Side-chain changes in a nanobody against a winged helix protein

An aspartate near the start of a helix, flanked by serines, marked the centre of the site on the target, a winged helix DNA-binding domain-containing protein from Micrococcales. The binder was a nanobody (VHH). All structures and outcomes described here were computed, and none was measured in an experiment.

Target sequence: MPPALDPVIHPIQRLRICALLDPVTEEEFAALRDLLETSDSALSKQLSALTEAGYASQRRAARGGRSRVWVQLTPTGRRAFRNHVAALTALASHAGDPD

Starting nanobody: EVQLVESGGGLVQPGGSLRLSCAASGFTFSNNYMSWVRQAPGKGLEWIGRISDEGTTLYNPSLKSLVTISRDNSKNTLYLQMNSLRAEDTATYYCARFSYAFGENEIPSAGDMDYWGQGTTVTVSS

This is the structural model for those sequences.
Amino acid sequence: MPPALDPVIHPIQRLRICALLDPVTEEEFAALRDLLETSDSALSKQLSALTEAGYASQRRAARGGRSRVWVQLTPTGRRAFRNHVAALTALASHAGDPD
Amino acid sequence: EVQLVESGGGLVQPGGSLRLSCAASGFTFSNNYMSWVRQAPGKGLEWIGRISDEGTTLYNPSLKSLVTISRDNSKNTLYLQMNSLRAEDTATYYCARFSYAFGENEIPSAGDMDYWGQGTTVTVSS
Repeated sequence: MPPALDPVIHPIQRLRICALLDPVTEEEFAALRDLLETSDSALSKQLSALTEAGYASQRRAARGGRSRVWVQLTPTGRRAFRNHVAALTALASHAGDPD
Repeated sequence: EVQLVESGGGLVQPGGSLRLSCAASGFTFSNNYMSWVRQAPGKGLEWIGRISDEGTTLYNPSLKSLVTISRDNSKNTLYLQMNSLRAEDTATYYCARFSYAFGENEIPSAGDMDYWGQGTTVTVSS
């Protein structure tokens, strides 16, 4: 049997966050908020769930006297996301089988 | 262009009340945490409080009995209600925007605010 779906990653907004973070080292909170067309509070709640699972981390850094928040998948989170995608792919392949 | 424009300042007697407004434009106001900050003549910046996009507030403990922050996302407007004003509340009051969310008890600093209004002056005098 293929790997099981990850209940932390499967909700659509957390899946989208992981998908946006997987190809990069990190991304700014404000950029994620804008790409996801969501609010500060809504994004913060989704990131907290990923952080509690050990899948994401955040760091605060100054630029030109302004604080910015950077978000990344942890090594554990990146593996979990890729495993989840594999499980989704397997599920979709089974659903498409002629029989 | 992001714009924050404060209004409602002026002269008020000690013990009086005043409501300040901040009109926001050039961004999706309903997505951002917002803050009020003040600066008394000859003094540094003093943080008053912040409000989440959902309306949850956190106040400077020394001011929380005197102020109320609210927002009307349908009008892109942030408000500061001040009561029982004293001469020491004389200051320029600024509206400011954040680019990220804060925890329930997390107190922001000036560097966390990425855009500021020009301010409105409140004078509390007999």

Residues are numbered sequentially along each chain, not by an antibody scheme. In the starting model, the nanobody's CDR1 and CDR2 loops met the central aspartate, target Asp40, and its neighbours Thr38, Ser39, Ser41 and Lys45. CDR3 reached target Phe29 and Arg33 on another helix, and Arg60, Ser67 and Val69 on the strands. Each mutant was made from, and compared with, the best design so far, called the reference.

1. Glu106Asp, in CDR3, left the modelled interaction about as strong as before. Glu106 had formed a salt bridge with target Arg60, whereas the shorter aspartate made no lasting contact. Binder Ser99 lost its hydrogen bond to target Arg33, and binder Tyr100 lost some packing. Binder Asp112 took over the salt bridge, perhaps offsetting these losses. The starting design remained the reference.

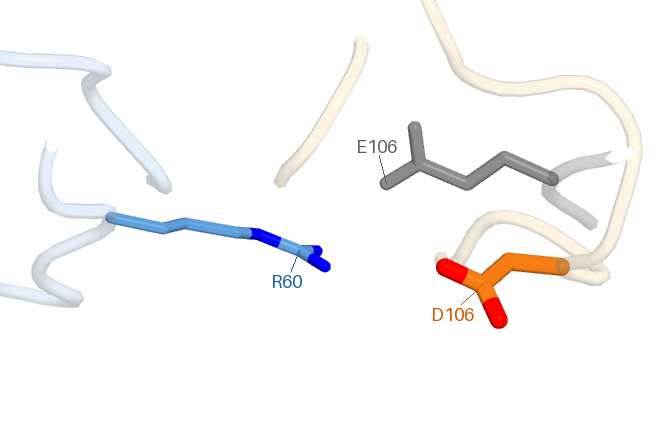
Glu106Asp beside target Arg60, with the old side chain in gray, the new one in orange and the target in blue. These views use one predicted model apiece and draw its polar contacts as dashes; a bond that most other predictions lack is treated as absent in the text.

2. Ser52Pro, in CDR2, was predicted to destabilize the complex greatly. Ser52 had only grazed target Ser41, yet the mutant could not be placed reliably on the target. Proline restricts the backbone and lacks an amide hydrogen, so it may have distorted the loop carrying binder Asp53 and Glu54.

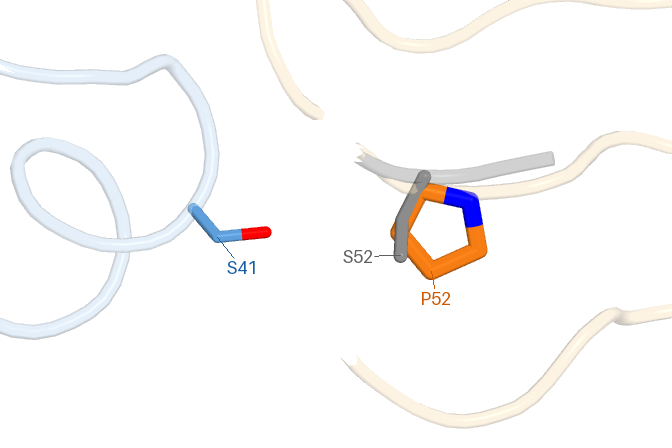
Ser52Pro beside target Ser41.

3. With Ser52Tyr and Glu54Trp in CDR2 and Asp114Thr in CDR3, the modelled interaction became much weaker. Glu54 had rested against target Ser41 and paired with target Lys45, while Asp114 had brushed target Arg66. No dependable arrangement emerged for the mutant. The lost charge pair and the added aromatic bulk were both plausible causes, but their effects could not be separated.

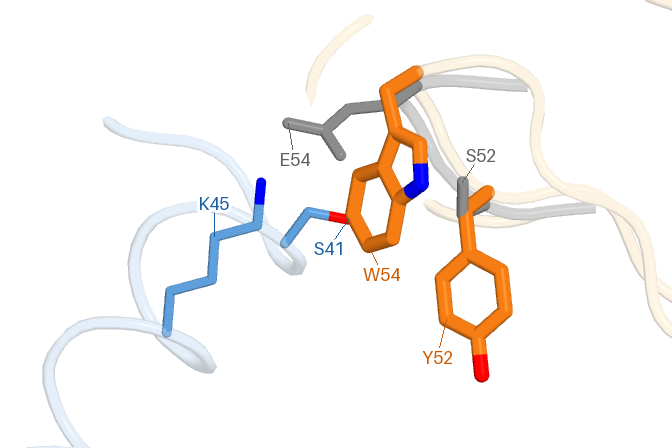
Glu54Trp and Ser52Tyr, laid onto the reference pose, with target Ser41 and Lys45.

4. Combining Asn31Arg and Asn32Ser in CDR1 with Asp114Ser was predicted to destabilize the complex severely. Asn31 had lain against target Thr38 and Ser39 and hydrogen-bonded to the target backbone at Thr38 and Asp40. The other replaced residues had made only marginal contact. The mutant's position was uncertain; a long arginine may have fitted poorly, although it was not tested alone.

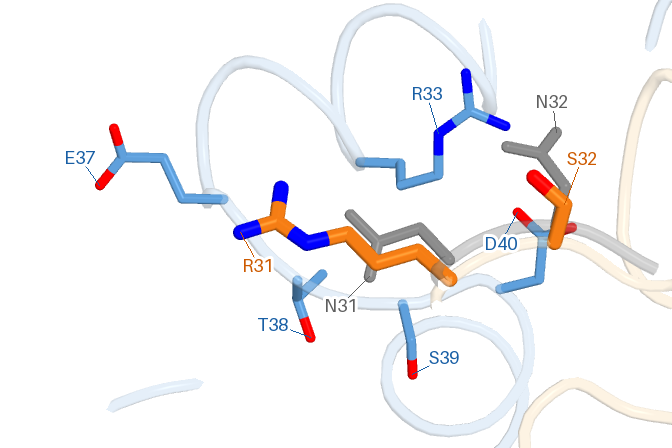
Asn31Arg and Asn32Ser with target Arg33 and Glu37 to Asp40.

5. Asp53Ser, in CDR2, made the modelled interaction far weaker. Asp53 had nestled against target Ser39 and Ser41, hydrogen-bonding to both and to the backbone of Ser41. Serine removed a negative charge that lay close to target Asp40, but the mutant found no convincing fit. The carboxylate's hydrogen bonds were probably worth more than any relief from repulsion.

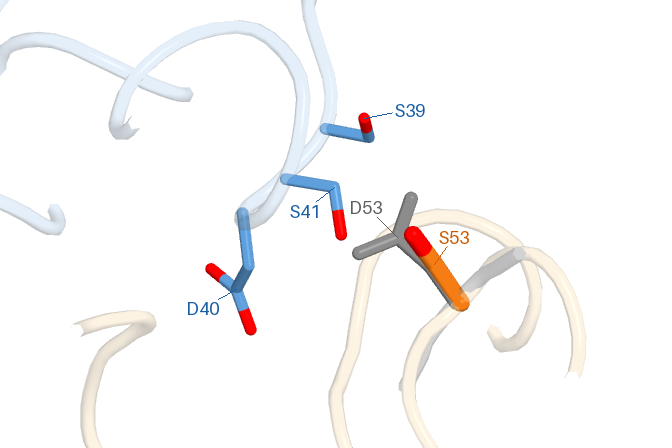
Asp53Ser, laid onto the reference pose, with target Ser39, Asp40 and Ser41.

6. Asp53Thr was predicted to destabilize the complex greatly as well, and its contacts could not be assigned. Threonine, like serine, offers a neutral hydroxyl on a short side chain. Together, these mutants suggested that the hydrogen-bond donors of target Ser39 and Ser41 were better served by the reach and charge of aspartate.

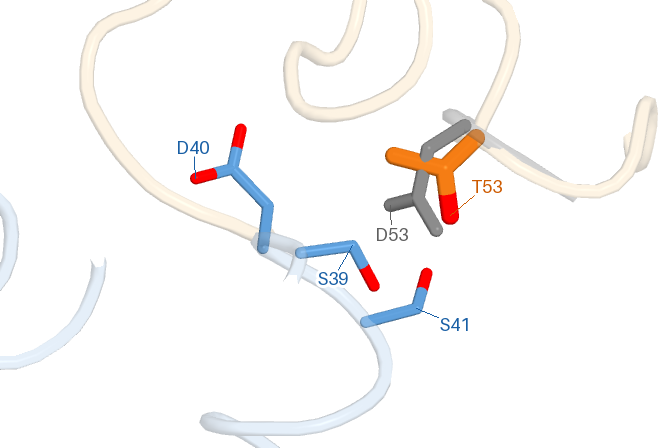
Asp53Thr, laid onto the reference pose, with target Ser39, Asp40 and Ser41.

7. Tyr33Trp, in CDR1, was predicted to stabilize the complex. Like tyrosine, tryptophan lay against target Asp40, bonded to it through the backbone, and hydrogen-bonded to target Ser41. Packing against Ser41 was lost, as were the contacts of binder Tyr100 with target Arg60 and binder Asp112 with target Ser67. The contacts therefore did not explain the gain, though the broader indole may have fitted the surface better. This mutant became the reference.

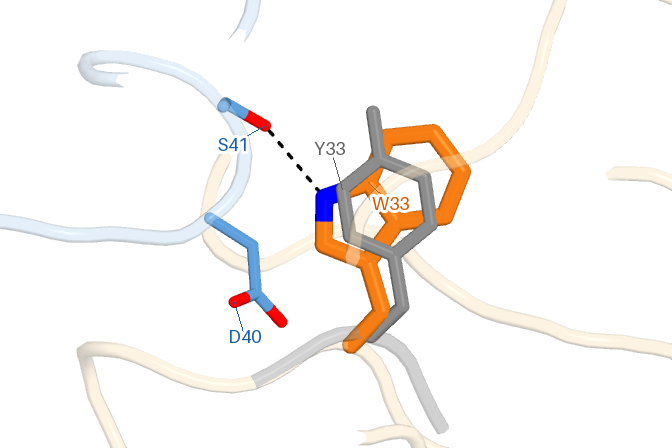
Tyr33Trp beside target Asp40 and Ser41.

8. After Glu54Phe, Ser99Arg and Asp114Lys were introduced together, the modelled interaction was much weaker, with no trustworthy placement. In the reference, Glu54 had paired with target Lys45, the Ser99 backbone had bonded to target Arg33, and Asp114 had leaned on target Arg66. Each change made the binder more positive near a basic target residue, so unfavorable electrostatics was a reasonable inference for the set.

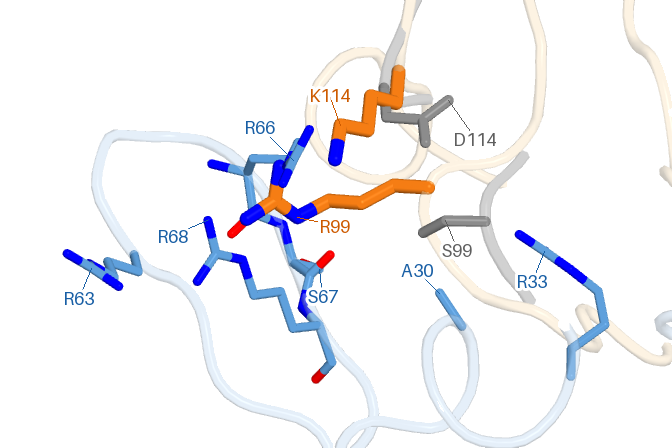
Ser99Arg and Asp114Lys, laid onto the reference pose, with target residues including Arg33, Arg63, Arg66 and Arg68.

9. Trp33Arg, Ser52Gln and Glu106Lys were jointly predicted to destabilize the complex severely. They removed the ring that had covered target Asp40, enlarged a residue near target Ser41, and reversed the charge facing target Arg60. Any of these could have contributed, and the model was too uncertain to show whether the new arginine paired with target Asp40.

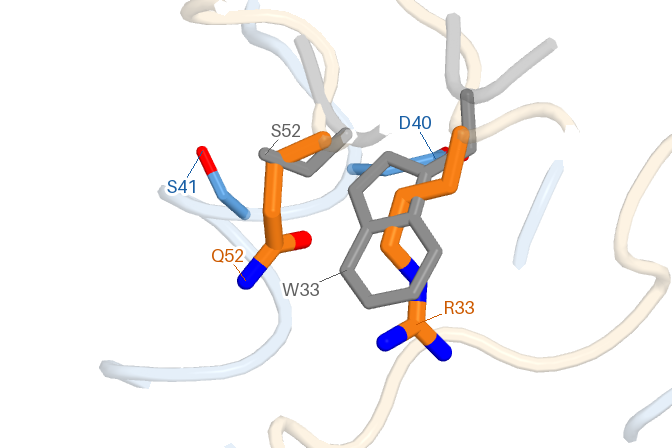
Trp33Arg and Ser52Gln with target Asp40 and Ser41.

10. Glu106Met weakened the modelled interaction. Methionine still touched target Arg60 but could not form the salt bridge. Binder Tyr100 gained a hydrogen bond to that arginine, and binder Asp112 gained a salt bridge to it and a hydrogen bond to target Ser67, evidently without making up the difference. Since aspartate had earlier been tolerated, negative charge at this position may have mattered more than direct contact.

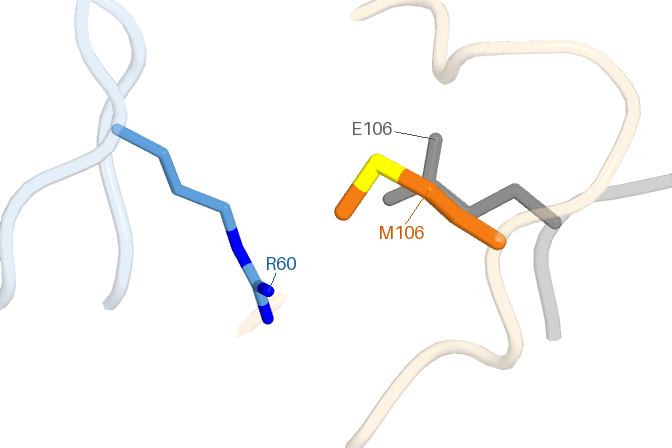
Glu106Met beside target Arg60.

11. Trp33His was predicted to destabilize the complex greatly. Tryptophan had engaged target Asp40 and Ser41, but the histidine mutant had no well-defined position. Histidine is also aromatic and can form hydrogen bonds, so the likely shortfall was size: its ring offers less surface than that of either tyrosine or tryptophan.

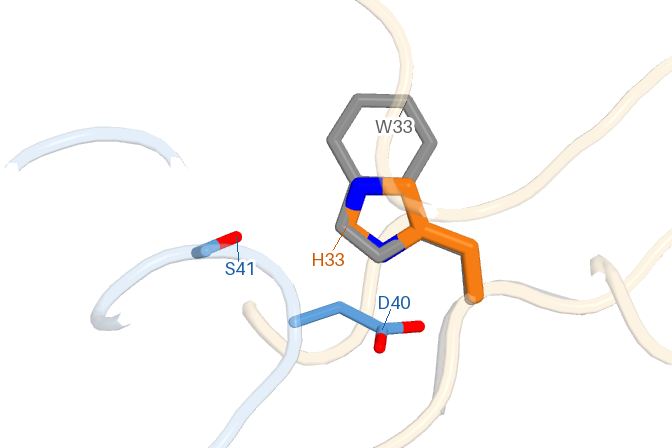
Trp33His beside target Asp40 and Ser41.

12. With Asn31His, Trp33Asp and Gly111Trp, the modelled interaction became far weaker, and no reliable contacts could be read. The changes replaced the asparagine beside target Thr38 and put an acid where the indole had met target Asp40. They also added bulk in CDR3 where Gly111 had bonded, backbone to backbone, with target Ser67. Repulsion and crowding may both have played a part.

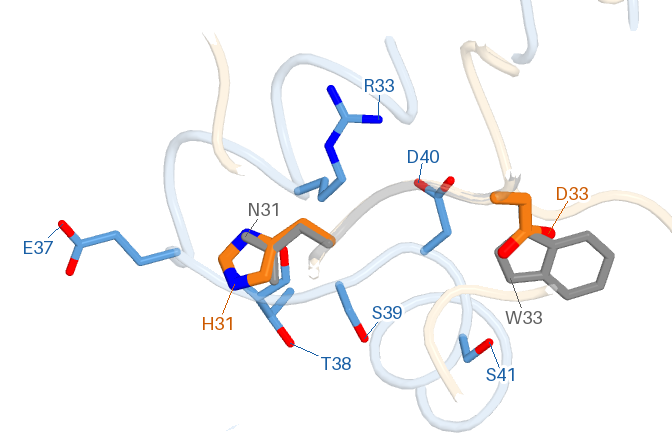
Asn31His and Trp33Asp with target Arg33 and Glu37 to Ser41.

13. The mutant carrying Asn31Glu, Gly111Tyr and Asp114Gln was predicted to form a much less stable complex, of uncertain geometry. Glutamate may have been repelled by target Glu37 and Asp40, and tyrosine may have hindered the close backbone approach to target Ser67. Glutamine also removed a negative charge beside target Arg66. No single change could be held responsible.

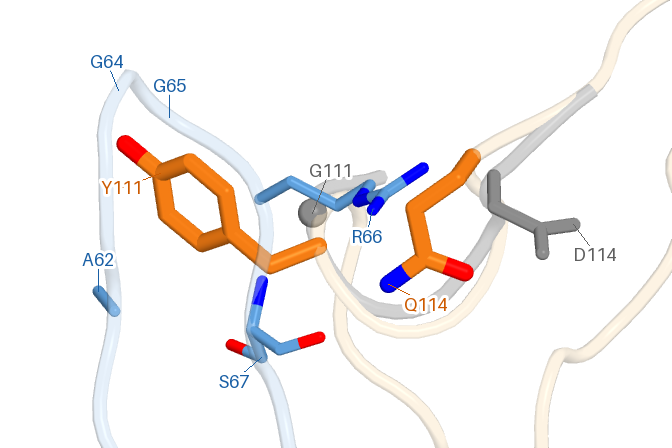
Gly111Tyr and Asp114Gln, laid onto the reference pose, with target Ala62 and Gly64 to Ser67.

14. Asn32His, in CDR1, strengthened the modelled interaction. Asparagine had only skimmed target Arg33 and Asp40, whereas histidine settled against Arg33, with no contacts lost elsewhere. A flat imidazole ring can lie along an arginine side chain, and this added packing probably accounted for the gain. The new reference carried both His32 and Trp33.

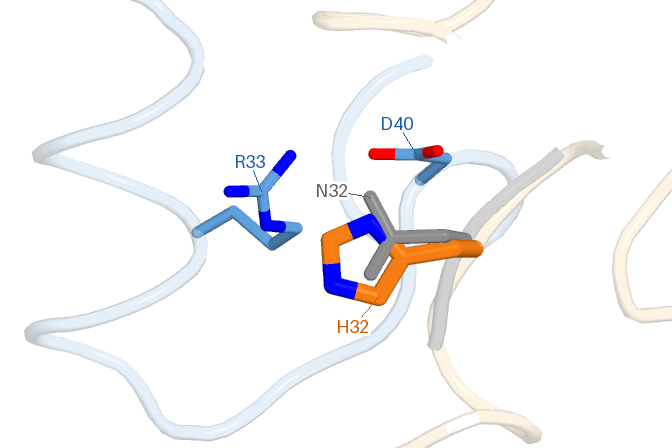
Asn32His with target Arg33 and Asp40.

15. Asn31Leu was predicted to destabilize the complex severely. Leucine is close to asparagine in shape, but its side chain cannot hydrogen-bond to the backbone of target Thr38, and the mutant could not be positioned with confidence. This isolated change suggested that the target loop needed a compact polar partner, consistent with the earlier combinations containing arginine, histidine or glutamate here.

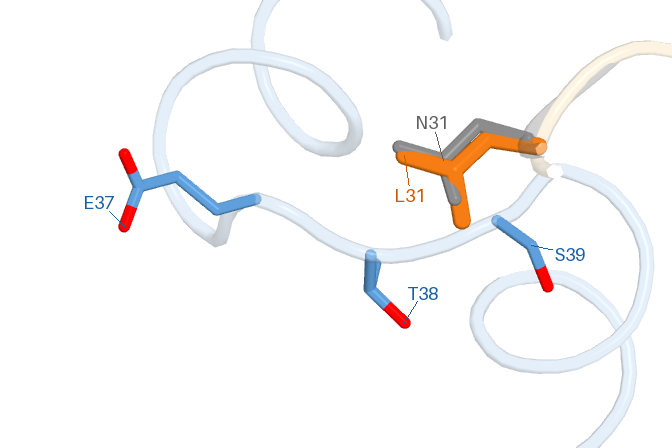
Asn31Leu, laid onto the reference pose, with target Glu37, Thr38 and Ser39.

16. Phe98Leu, in CDR3, left the predicted stability of the complex essentially unchanged. Both side chains made only glancing contact with target Asp40, which may explain the tolerance. Binder Tyr100 and Asp112 gained hydrogen bonds to target Ser67 without evident benefit, and the change was not carried forward.

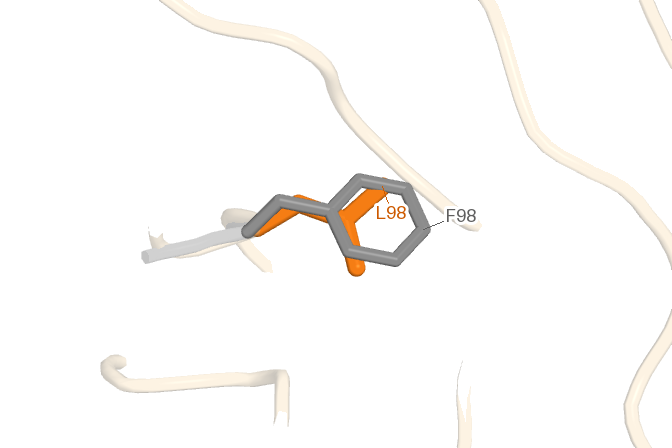
Phe98Leu, with no target residue close enough to be drawn.

17. Tyr100Phe, Ala101Pro and Phe102Leu, adjacent changes in CDR3, were together predicted to stabilize the complex. Phe100 kept the tyrosine's packing against target Phe29, Ser67, Arg68 and Val69, and also reached Arg60. Pro101 retained the alanine's contact with target Asp40 and added target Phe29. Leu102 only brushed target Arg60, on which Phe102 had rested, and binder Asp112 regained its hydrogen bond to target Ser67. Fuller nonpolar packing and a stiffer loop may have helped, but the credit belonged to the set, which was kept whole.

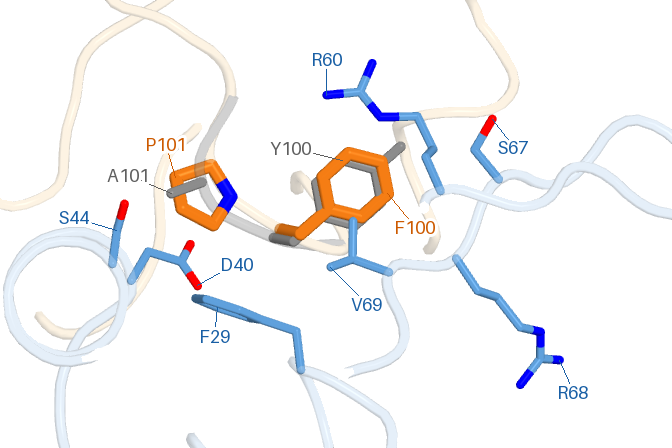
Tyr100Phe and Ala101Pro with target residues including Phe29, Asp40, Arg60 and Val69.

This last mutant was the best design overall. It carried Asn32His, Tyr33Trp, Tyr100Phe, Ala101Pro and Phe102Leu. Its interface was predicted with confidence, and its modelled interaction was far stronger than that of the starting nanobody.

Final nanobody: EVQLVESGGGLVQPGGSLRLSCAASGFTFSNHWMSWVRQAPGKGLEWIGRISDEGTTLYNPSLKSLVTISRDNSKNTLYLQMNSLRAEDTATYYCARFSFPLGENEIPSAGDMDYWGQGTTVTVSS

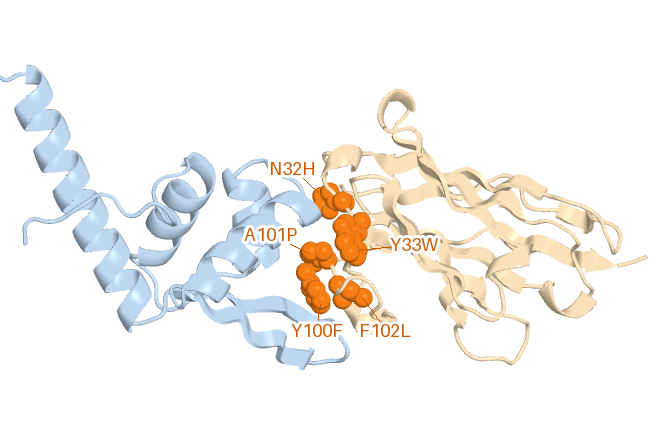
The whole final complex, with the target in pale blue, the binder in pale orange and the side chains that differ from the start as orange spheres.

Along the target's polar stretch from Thr38 to Ser41, the predictions favored closely matched hydrogen-bonding partners: asparagine at binder position 31, aspartate at 53, and a large aromatic residue at 33, preferably tryptophan. Histidine at binder position 32 added packing against target Arg33. Over target Phe29 and Val69, they favored a nonpolar CDR3 segment, with Phe100 and Pro101 accompanied by Leu102. Around these patches, the favored design kept acidic Glu54 and Glu106 opposite target Lys45 and Arg60, and held target Ser67 through Gly111 and Asp112.

The predictions argued against leucine at binder position 31, histidine at 33, proline at 52, a short hydroxyl side chain at 53 and, less strongly, methionine at 106. They also disfavored bulky residues at 52, 54 and 111 and added positive charge facing the target's arginines, although that evidence came only from combined changes.